Reshaping a nanobody against a Thauera head-tail connector protein

The starting design is a nanobody modelled with all three CDR loops against a largely helical head-tail connector protein from Thauera. All structures and outcomes here are computed predictions, and none comes from an assay.

The target, possibly one domain of the full protein: MSPSLTDLKAFLRVTHDDDDALLTRLMGSALREALAWMDDARLPAVPGPAVEVDLPEDVVQGAFLLVQADYDGDPAKREGYRKAACSLLRPYSKVL

The starting binder: QVQLQESGGGLVQPGGSLRLSCAASGSFRAILLSGWYRQAPGKQREQVATITLNGLASYADSVKGRFTISRDNAKNTVYLQMNSLKPEDTAVYYCNAEALISRHDSVESWGQGTQVTVSS

The predicted pose of the binder on its target:
């Protein structure tokens, strides 16, 4: 299931539209970091046969926590959000 | 390197529709974020719509309800469906993408632009 911007905003408790572009950029950055945890075999490869990309719920949740860490702006909470994200992402790494 | 090729621009009457396509090619692992920007003569480039790898999309207020961004991950192609076009939508439309090259490196790429003209 591919969560929407509405889902991300609900997670962050954002009720306005003023930061939609920022949140989308933060989500892109969060996906870059989350995908860096995953085994190469689970990532979309260079262009090839049609394959629908359906990220696991834990990976999406991890990305949401990474967005929260950057969006919240409170340094004291940032480390906690990032630790929670790493815990969700760790099972998808073949090295851990 | 990542190459972006736009298509689908043209001349259309007010109220009409166009679908823009942006195909990504080259050496990359994934397209993390892609989207459409536009620039009219004498104006600054503005964001129109963006979409993430997992389908999370955002839109400029001026196009909400009229434009829809989507992507086909298998073809590494992003689309902009533009409905109910207005003369103020006239601009050069640019495709942009941030592509993951390696575990920790990404690159931003732009297309050459495609002209959209809305006039009677």
């Amino acid at each position: 299931m591919s969560p929407s911007l509405t889902d991300l905003k609900a997670f962050l408790r954002v009720t306005h539209d003023d930061d939609d572009a920022l949140l989308t950029r933060l989500m892109g950055s969060a996906l870059r970091e989350a995908l860096a945890w995953m085994d190469d075999a689970r990532l979309p490869a260079v262009p090839g046969p049609a394959v629908e990309v359906d990220l696991p719920e834990d990976v999406v949740q991890g990305a949401f926590l990474l967005v929260q860490a950057d969006y919240d702006g409170d340094p004291a909470k940032r480390e906690g959000y990032r630790k929670a994200a790493c815990s969700l992402l760790r099972p998808y790494s073949k090295v851990l | 390197q990542v190459q972006l090729q736009e298509s689908g621009g043209g001349l259309v009457q007010p109220g009409g529709s166009l679908r823009l396509s942006c195909a990504a090619s080259g050496s990359f692992r994934a397209i993390l974020l892609s989207g459409w920007y536009r620039q009219a003569p004498g104006k600054q480039r503005e964001q129109v719509a963006t979409i993430t790898l997992n389908g999370l999309a955002s839109y400029a207020d001026s196009v909400k309800g009229r434009f829809t961004i989507s992507r086909d991950n298998a073809k590494n192609t992003v689309y902009l469906q533009m409905n109910s076009l207005k003369p103020e939508d006239t601009a050069v439309y640019y495709c942009n993408a941030e592509a993951l090259i390696s575990r920790h490196d990404s690159v931003e790429s732009w297309g050459q632009g495609t002209q959209v003209t809305v006039s009677s």

Residues are numbered sequentially along each chain, without an antibody numbering scheme. In the binder's CDR1, Ala30, Leu32 and Leu33 lie against the target's Pro44, Arg32 and Arg25, respectively. In CDR2, Leu56 nestles among the target's Ser4, Leu5, Leu8, Thr24 and Met27, and Ser58 hydrogen-bonds to its Thr24. Salt bridges join the binder's Arg29 and Arg103 to the target's Asp40, and framework Lys64 to the target's Asp17 and Asp20.

Each step changes the template, meaning the best design so far. All changes are in the binder.

Does Leu33Gly, in CDR1, cost anything in predicted binding? Yes, the model says binding is lost. The leucine rests against the target's Arg25, whereas the glycine variant has no reliable placement on the target. Glycine removes the side chain and loosens the backbone, and either effect could be responsible. The template keeps Leu33.

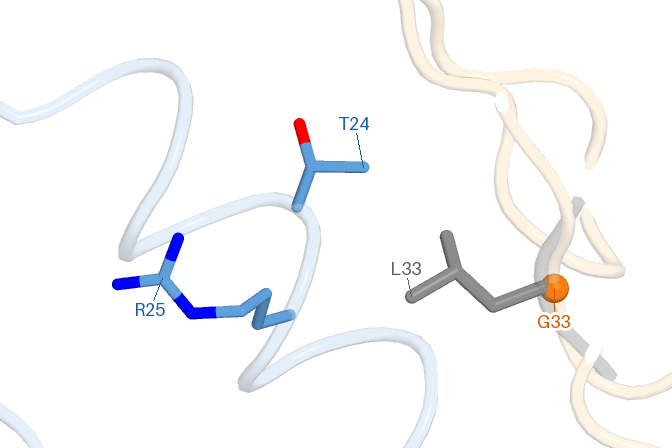
Leu33Gly near the target's Thr24 and Arg25, with the variant laid onto the earlier pose, the old side chain gray, the new residue orange and the target's residues blue. Dashes in these pictures mark polar contacts in a single prediction; the text goes by what most predictions agree on, which may be fewer bonds.

Is Asn54Val, in CDR2, a gain or a loss for binding? It is a large predicted gain. Asn54 makes a backbone hydrogen bond with the target's Ser2, while valine packs against the target's Leu31 and Leu55. Elsewhere, the binder's Leu100 reaches the target's Leu35, and its Leu56 leaves the target's Met27. Covering two leucines with a nonpolar side chain is probably worth more than the hydrogen bond. Val54 joins the template.

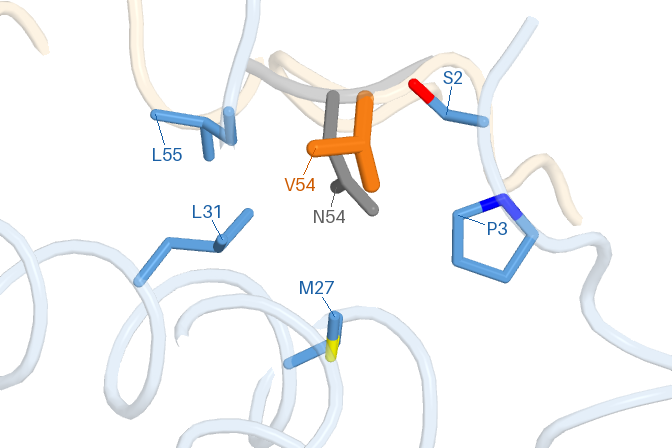
Asn54Val with the target's Ser2, Pro3, Met27, Leu31 and Leu55.

If only improvements earn a place, does Leu56Met in CDR2 qualify? It does not, because predicted binding is about flat. Both side chains touch the target's Ser4, Leu5 and Leu8. Methionine gives up the target's Thr24 and adds its Pro3, Met27 and Phe64. This mostly hydrophobic patch seems to accept either residue, and the longer reach brings no clear benefit. Leu56 stays.

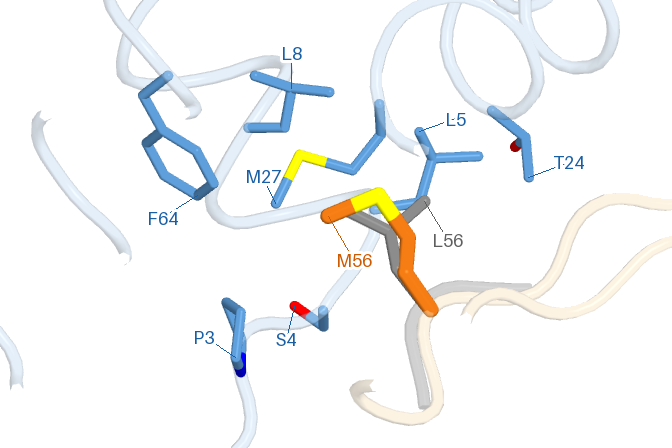
Leu56Met with the target's Pro3, Ser4, Leu5, Leu8, Thr24, Met27 and Phe64.

Is the interaction likely to be reinforced by Phe28Pro in CDR1 together with Val54Thr in CDR2? No, it is predicted to be undermined. Phe28 packs against the target's Gly48 and shares a backbone hydrogen bond with it, while proline, which has no backbone NH, holds no lasting contact. Thr54 keeps valine's contacts with the target's Leu31 and Leu55 and adds its Pro3, but brings a hydroxyl into nonpolar surroundings. Either change could be at fault, and neither is kept.

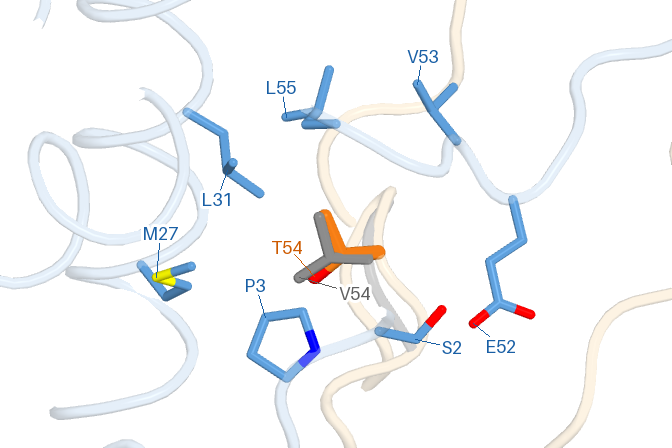
Val54Thr with target residues including Pro3, Leu31 and Leu55.

Do Ala30Tyr in CDR1 and Leu100Met in CDR3 cost any binding? No, the pair is predicted to gain binding. In this template Ala30 has no persistent partner, whereas tyrosine spans the target's Leu35, Ala50 and Val53. Met100 touches the target's Leu35 just as leucine does, and the binder's framework Arg71 now meets the target's Glu52. A ring covering nonpolar surface is a plausible explanation, though the two changes are not tested apart. Both enter the template.

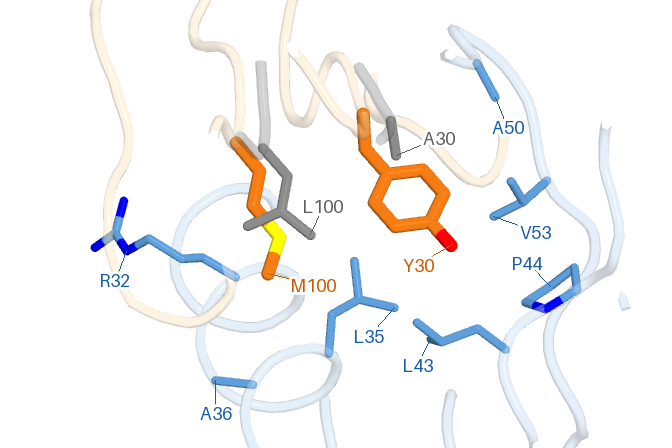
Ala30Tyr and Leu100Met with target residues including Leu35, Ala50 and Val53.

How should we count Phe28Tyr in CDR1 with Glu98Asp in CDR3, as a gain or a loss? The prediction points to a loss. Phe28 now lies on the target's Pro49 and Glu98 forms a salt bridge with the target's Arg32, but neither replacement keeps a stable contact. The binder's Tyr30, Leu33 and Arg71 also lose the target's Val53, Thr24 and Glu52, respectively. Aspartate may be too short for the bridge, although the blame cannot be divided. The template stands.

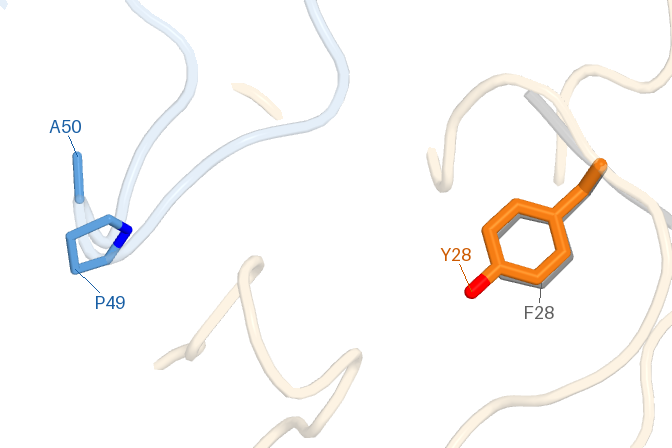
Phe28Tyr with the target's Pro49 and Ala50.

Suppose the budget covers only better binders: does Tyr30Trp in CDR1 make the cut? It does not, as computed binding goes down. Tyrosine sits on the target's Leu35, Ala50 and Val53, but tryptophan lies on its Leu43 and Pro44 instead. The binder's Leu32 loses the target's Leu31, and its framework Arg71 and Asn73 release the target's Glu52. The larger ring apparently fits the tyrosine's site poorly and disturbs neighbouring contacts. Tyr30 remains.

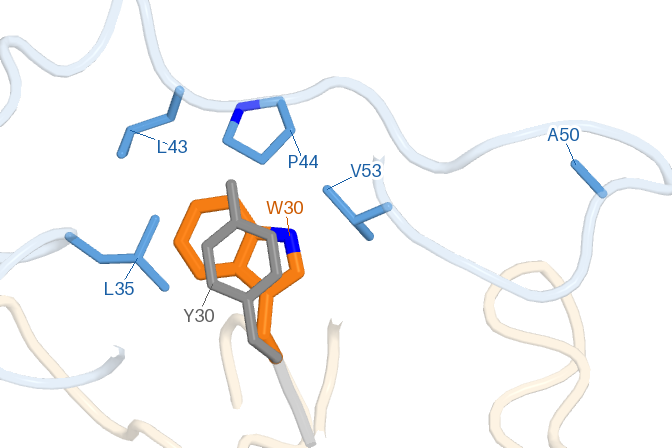
Tyr30Trp with the target's Leu35, Leu43, Pro44, Ala50 and Val53.

Are Leu53Lys and Ser58Asn, both in CDR2, likely to strengthen the interaction? No, the model has it severely weakened. The binder's Leu53 lies along the target's Val51, Glu52 and Val53 and makes a backbone hydrogen bond with that last valine. Its Ser58 touches the target's Asp20 and hydrogen-bonds to the target's Thr24. The variant has no dependable pose, so its contacts cannot be read. A charge beside the valines may be costly, but the asparagine could also matter. Both changes are dropped.

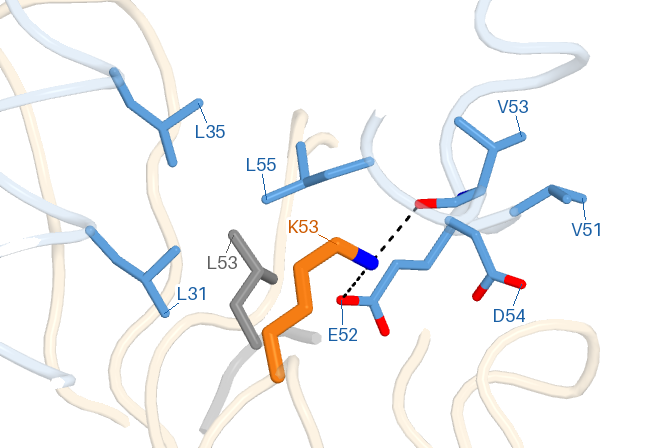
Leu53Lys with target residues including Val51, Glu52 and Val53.

Is there a binding cost to Leu53Ile in CDR2? Yes, a loss is predicted. Isoleucine retains only the packing against the target's Val53, without leucine's backbone hydrogen bond or its contacts with the target's Val51 and Glu52. The binder's Phe28 also leaves the target's Pro49, and its Arg71 and Asn73 leave the target's Glu52. The two isomers are similarly hydrophobic, so shape is the likely cause: isoleucine branches closer to the backbone. Leu53 is retained.

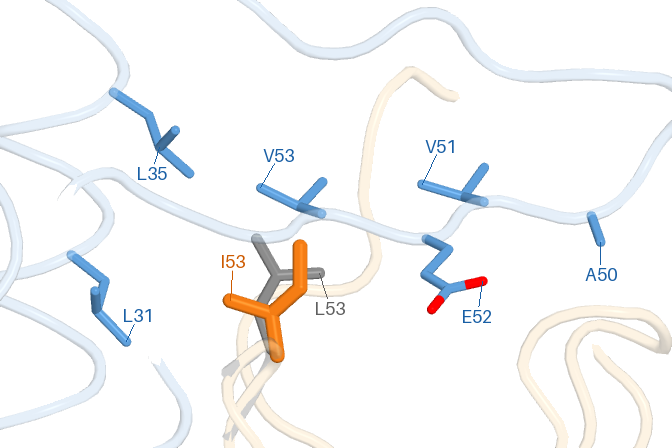
Leu53Ile with target residues including Val51, Glu52 and Val53.

Would you expect Tyr30Arg in CDR1 to help or hurt binding? In the model it hurts. Where tyrosine packs firmly on the target's Leu35, Ala50 and Val53, arginine only grazes its Leu35, Leu43, Val46 and Val53. The binder's Leu32 loses the target's Leu31, and its Arg103 loses the salt bridge to the target's Asp40. A flexible, charged chain seems a poor substitute for a ring on this nonpolar surface. The template is unchanged.

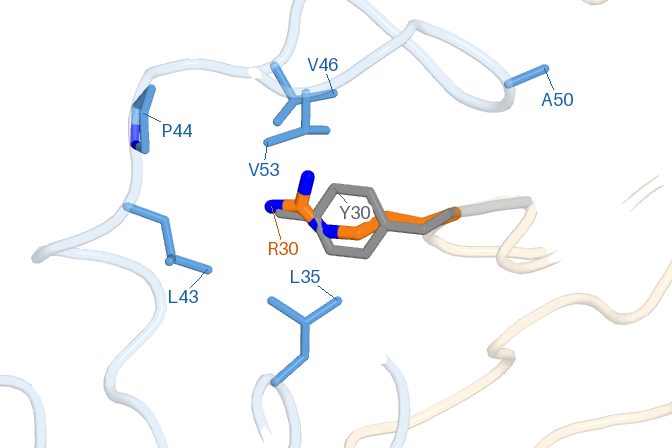
Tyr30Arg with the target's Leu35, Leu43, Pro44, Val46, Ala50 and Val53.

Does Leu53Tyr in CDR2 qualify as an improvement? No, predicted binding falls. Tyrosine touches the target's Leu55 and abandons leucine's hold on the target's Val51, Glu52 and Val53, including the backbone hydrogen bond. The binder's Met100 gains the target's Ala36, but its Tyr30 loses the target's Val53, and its Arg71 and Asn73 again lose the target's Glu52. As with isoleucine, a different shape appears to unsettle the fit along this loop. Leu53 stays.

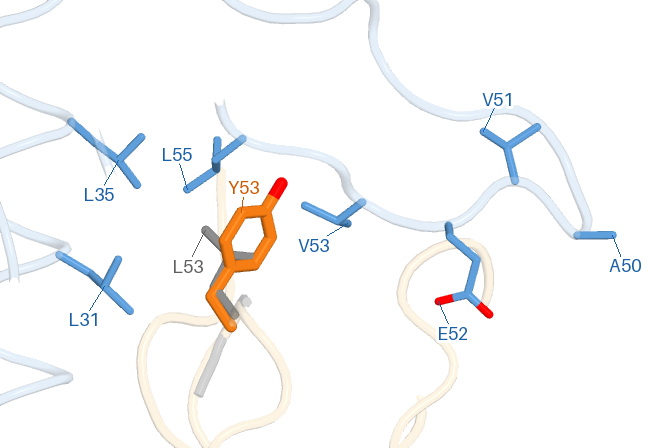
Leu53Tyr with target residues including Val51, Glu52, Val53 and Leu55.

Should Phe28Asp in CDR1 with Arg103Lys in CDR3 reinforce the interaction? Yes, it is predicted to be reinforced. Asp28 trades phenylalanine's contact with the target's Pro49 for packing on its Val46 and Pro47 and a hydrogen bond to its Gly48 backbone. Lys103 still touches the target's Ala36 and makes a backbone hydrogen bond with its Arg32, but lacks arginine's salt bridge to the target's Asp40 and bonds to the Ala36 and Met38 backbone.

The binder's Arg29 also releases Asp40. Meanwhile its Val2 and Ala24 reach the target's Pro49, and its Tyr30 hydrogen-bonds to the target's Pro44 backbone. A closer fit to this loop may outweigh the lost salt bridges, though neither change can be credited alone. Both are carried forward.

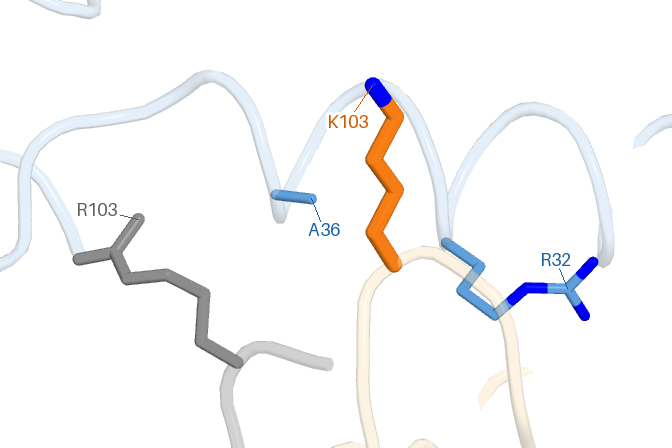
Arg103Lys with the target's Arg32 and Ala36, the old binder laid onto the new pose.

Do Thr50Leu and Gly55Asn, both in CDR2, give up any binding? No, modelled binding holds at about the same level. Leu50 extends threonine's contact with the target's Thr24 to its Ala21 and Arg25. Gly55 just brushes the target's Pro3, and asparagine brushes both that residue and the target's Glu52. The binder's Tyr30 and Leu33 lose the target's Val53 and Gly28, and its Arg71 loses a hydrogen bond to the target's Val51 backbone. Gains and losses may cancel, and the template stays as it is.

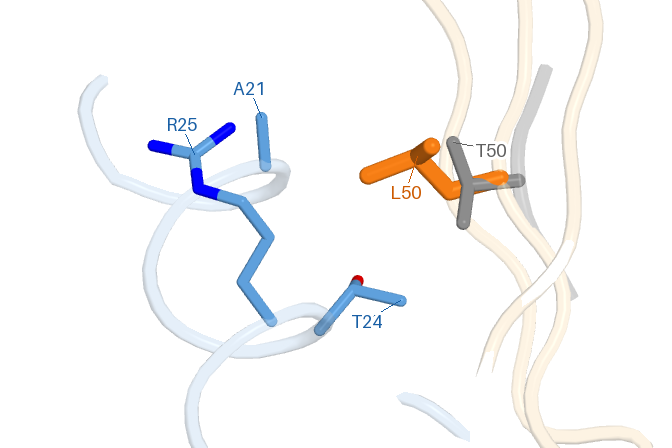
Thr50Leu with the target's Ala21, Thr24 and Arg25.

Is the CDR1 pair Tyr30Met and Ile31Trp a gain or a loss? It is a large predicted loss. Tyr30 covers the target's Leu35, Leu43, Val46 and Val53 and bonds to its Pro44 backbone, while methionine only touches Pro44. Ile31 lies along the target's Pro49, Ala50 and Val51, with a backbone hydrogen bond to Ala50, while tryptophan keeps only Pro49. The binder's Asp28 and Arg29 also lose hydrogen bonds to this loop, and scattered new contacts do not compensate. CDR1 seems to lose its fit through one change or both, so neither is adopted.

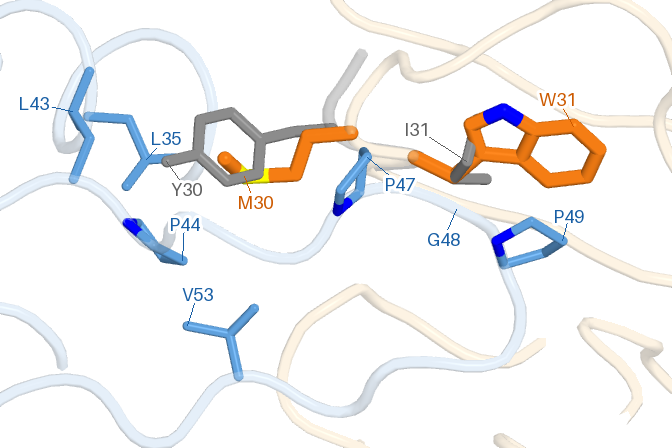
Tyr30Met and Ile31Trp with target residues including Leu35, Leu43, Pro44, Pro49 and Val53.

If we pay only for better binding, is Leu53Gln in CDR2 with Lys103Phe in CDR3 worth having? No, computed binding drops sharply. In the template, Leu53 holds the target's Val51, Glu52 and Val53, and Lys103 engages the target's Arg32 and Ala36. The variant cannot be placed with confidence. Its decline fits the sensitivity of binder position 53, but the phenylalanine may contribute too. Both changes are set aside.

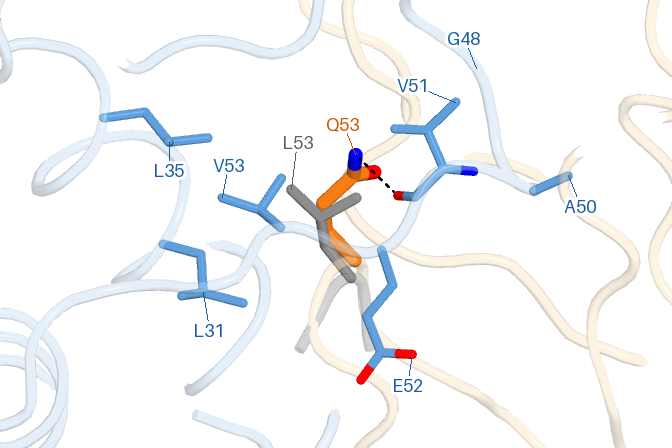
Leu53Gln with target residues including Val51, Glu52 and Val53.

Is Leu33Asn in CDR1 likely to firm up the interaction? No, it is predicted to weaken it greatly. Leu33 packs against the target's helix at Thr24, Arg25 and Gly28, and the asparagine variant finds no convincing pose. Together with the glycine result, this suggests that the site needs nonpolar bulk, which a polar side chain of similar size cannot supply. Leu33 is kept.

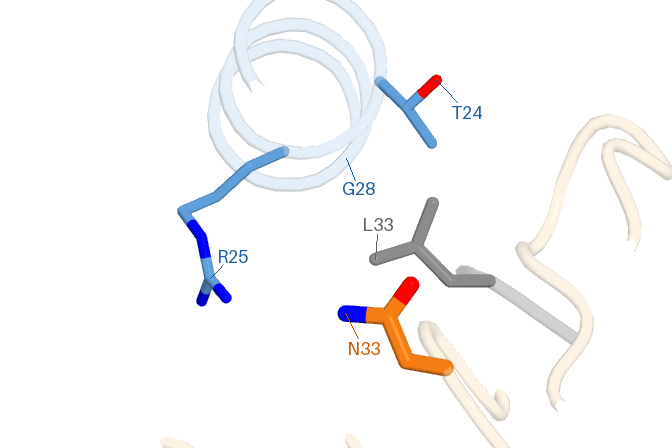
Leu33Asn with the target's Thr24, Arg25 and Gly28.

The best design overall carries Phe28Asp, Ala30Tyr, Asn54Val, Leu100Met and Arg103Lys. It is predicted to bind far better than the starting design, and its interface is modelled with confidence.

Its sequence: QVQLQESGGGLVQPGGSLRLSCAASGSDRYILLSGWYRQAPGKQREQVATITLVGLASYADSVKGRFTISRDNAKNTVYLQMNSLKPEDTAVYYCNAEAMISKHDSVESWGQGTQVTVSS

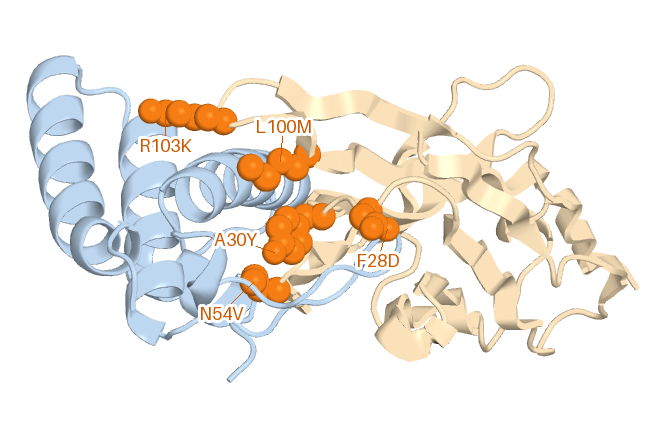
The whole final complex, with the target pale blue, the binder pale orange and the side chains that differ from the start as orange spheres.

The predictions favor well-fitted nonpolar side chains against the target's helices. These are leucine at binder position 33, on the target's Thr24, Arg25 and Gly28; valine at 54, on its Leu31 and Leu55; and leucine or methionine at 56, on its Leu5 and Leu8. Val54 is the only change shown to improve predicted binding on its own.

They also favor a close match to the target's loop from Leu43 to Val53. The binder's Tyr30 links this loop to the target's Leu35, while its Ile31 and Leu53 combine packing with backbone hydrogen bonds, supported by framework Arg71 and Asn73. The binder's Asp28, Met100 and Lys103 belong to favored pairs, with their individual worth unresolved. Its Glu98 and Lys64 supply salt bridges, whereas those to the target's Asp40 appear dispensable.

The predictions argue against glycine or asparagine at binder position 33, tryptophan or arginine at 30, and replacing Leu53, even with isoleucine. On this target, the right shape appears to count for more than added bulk.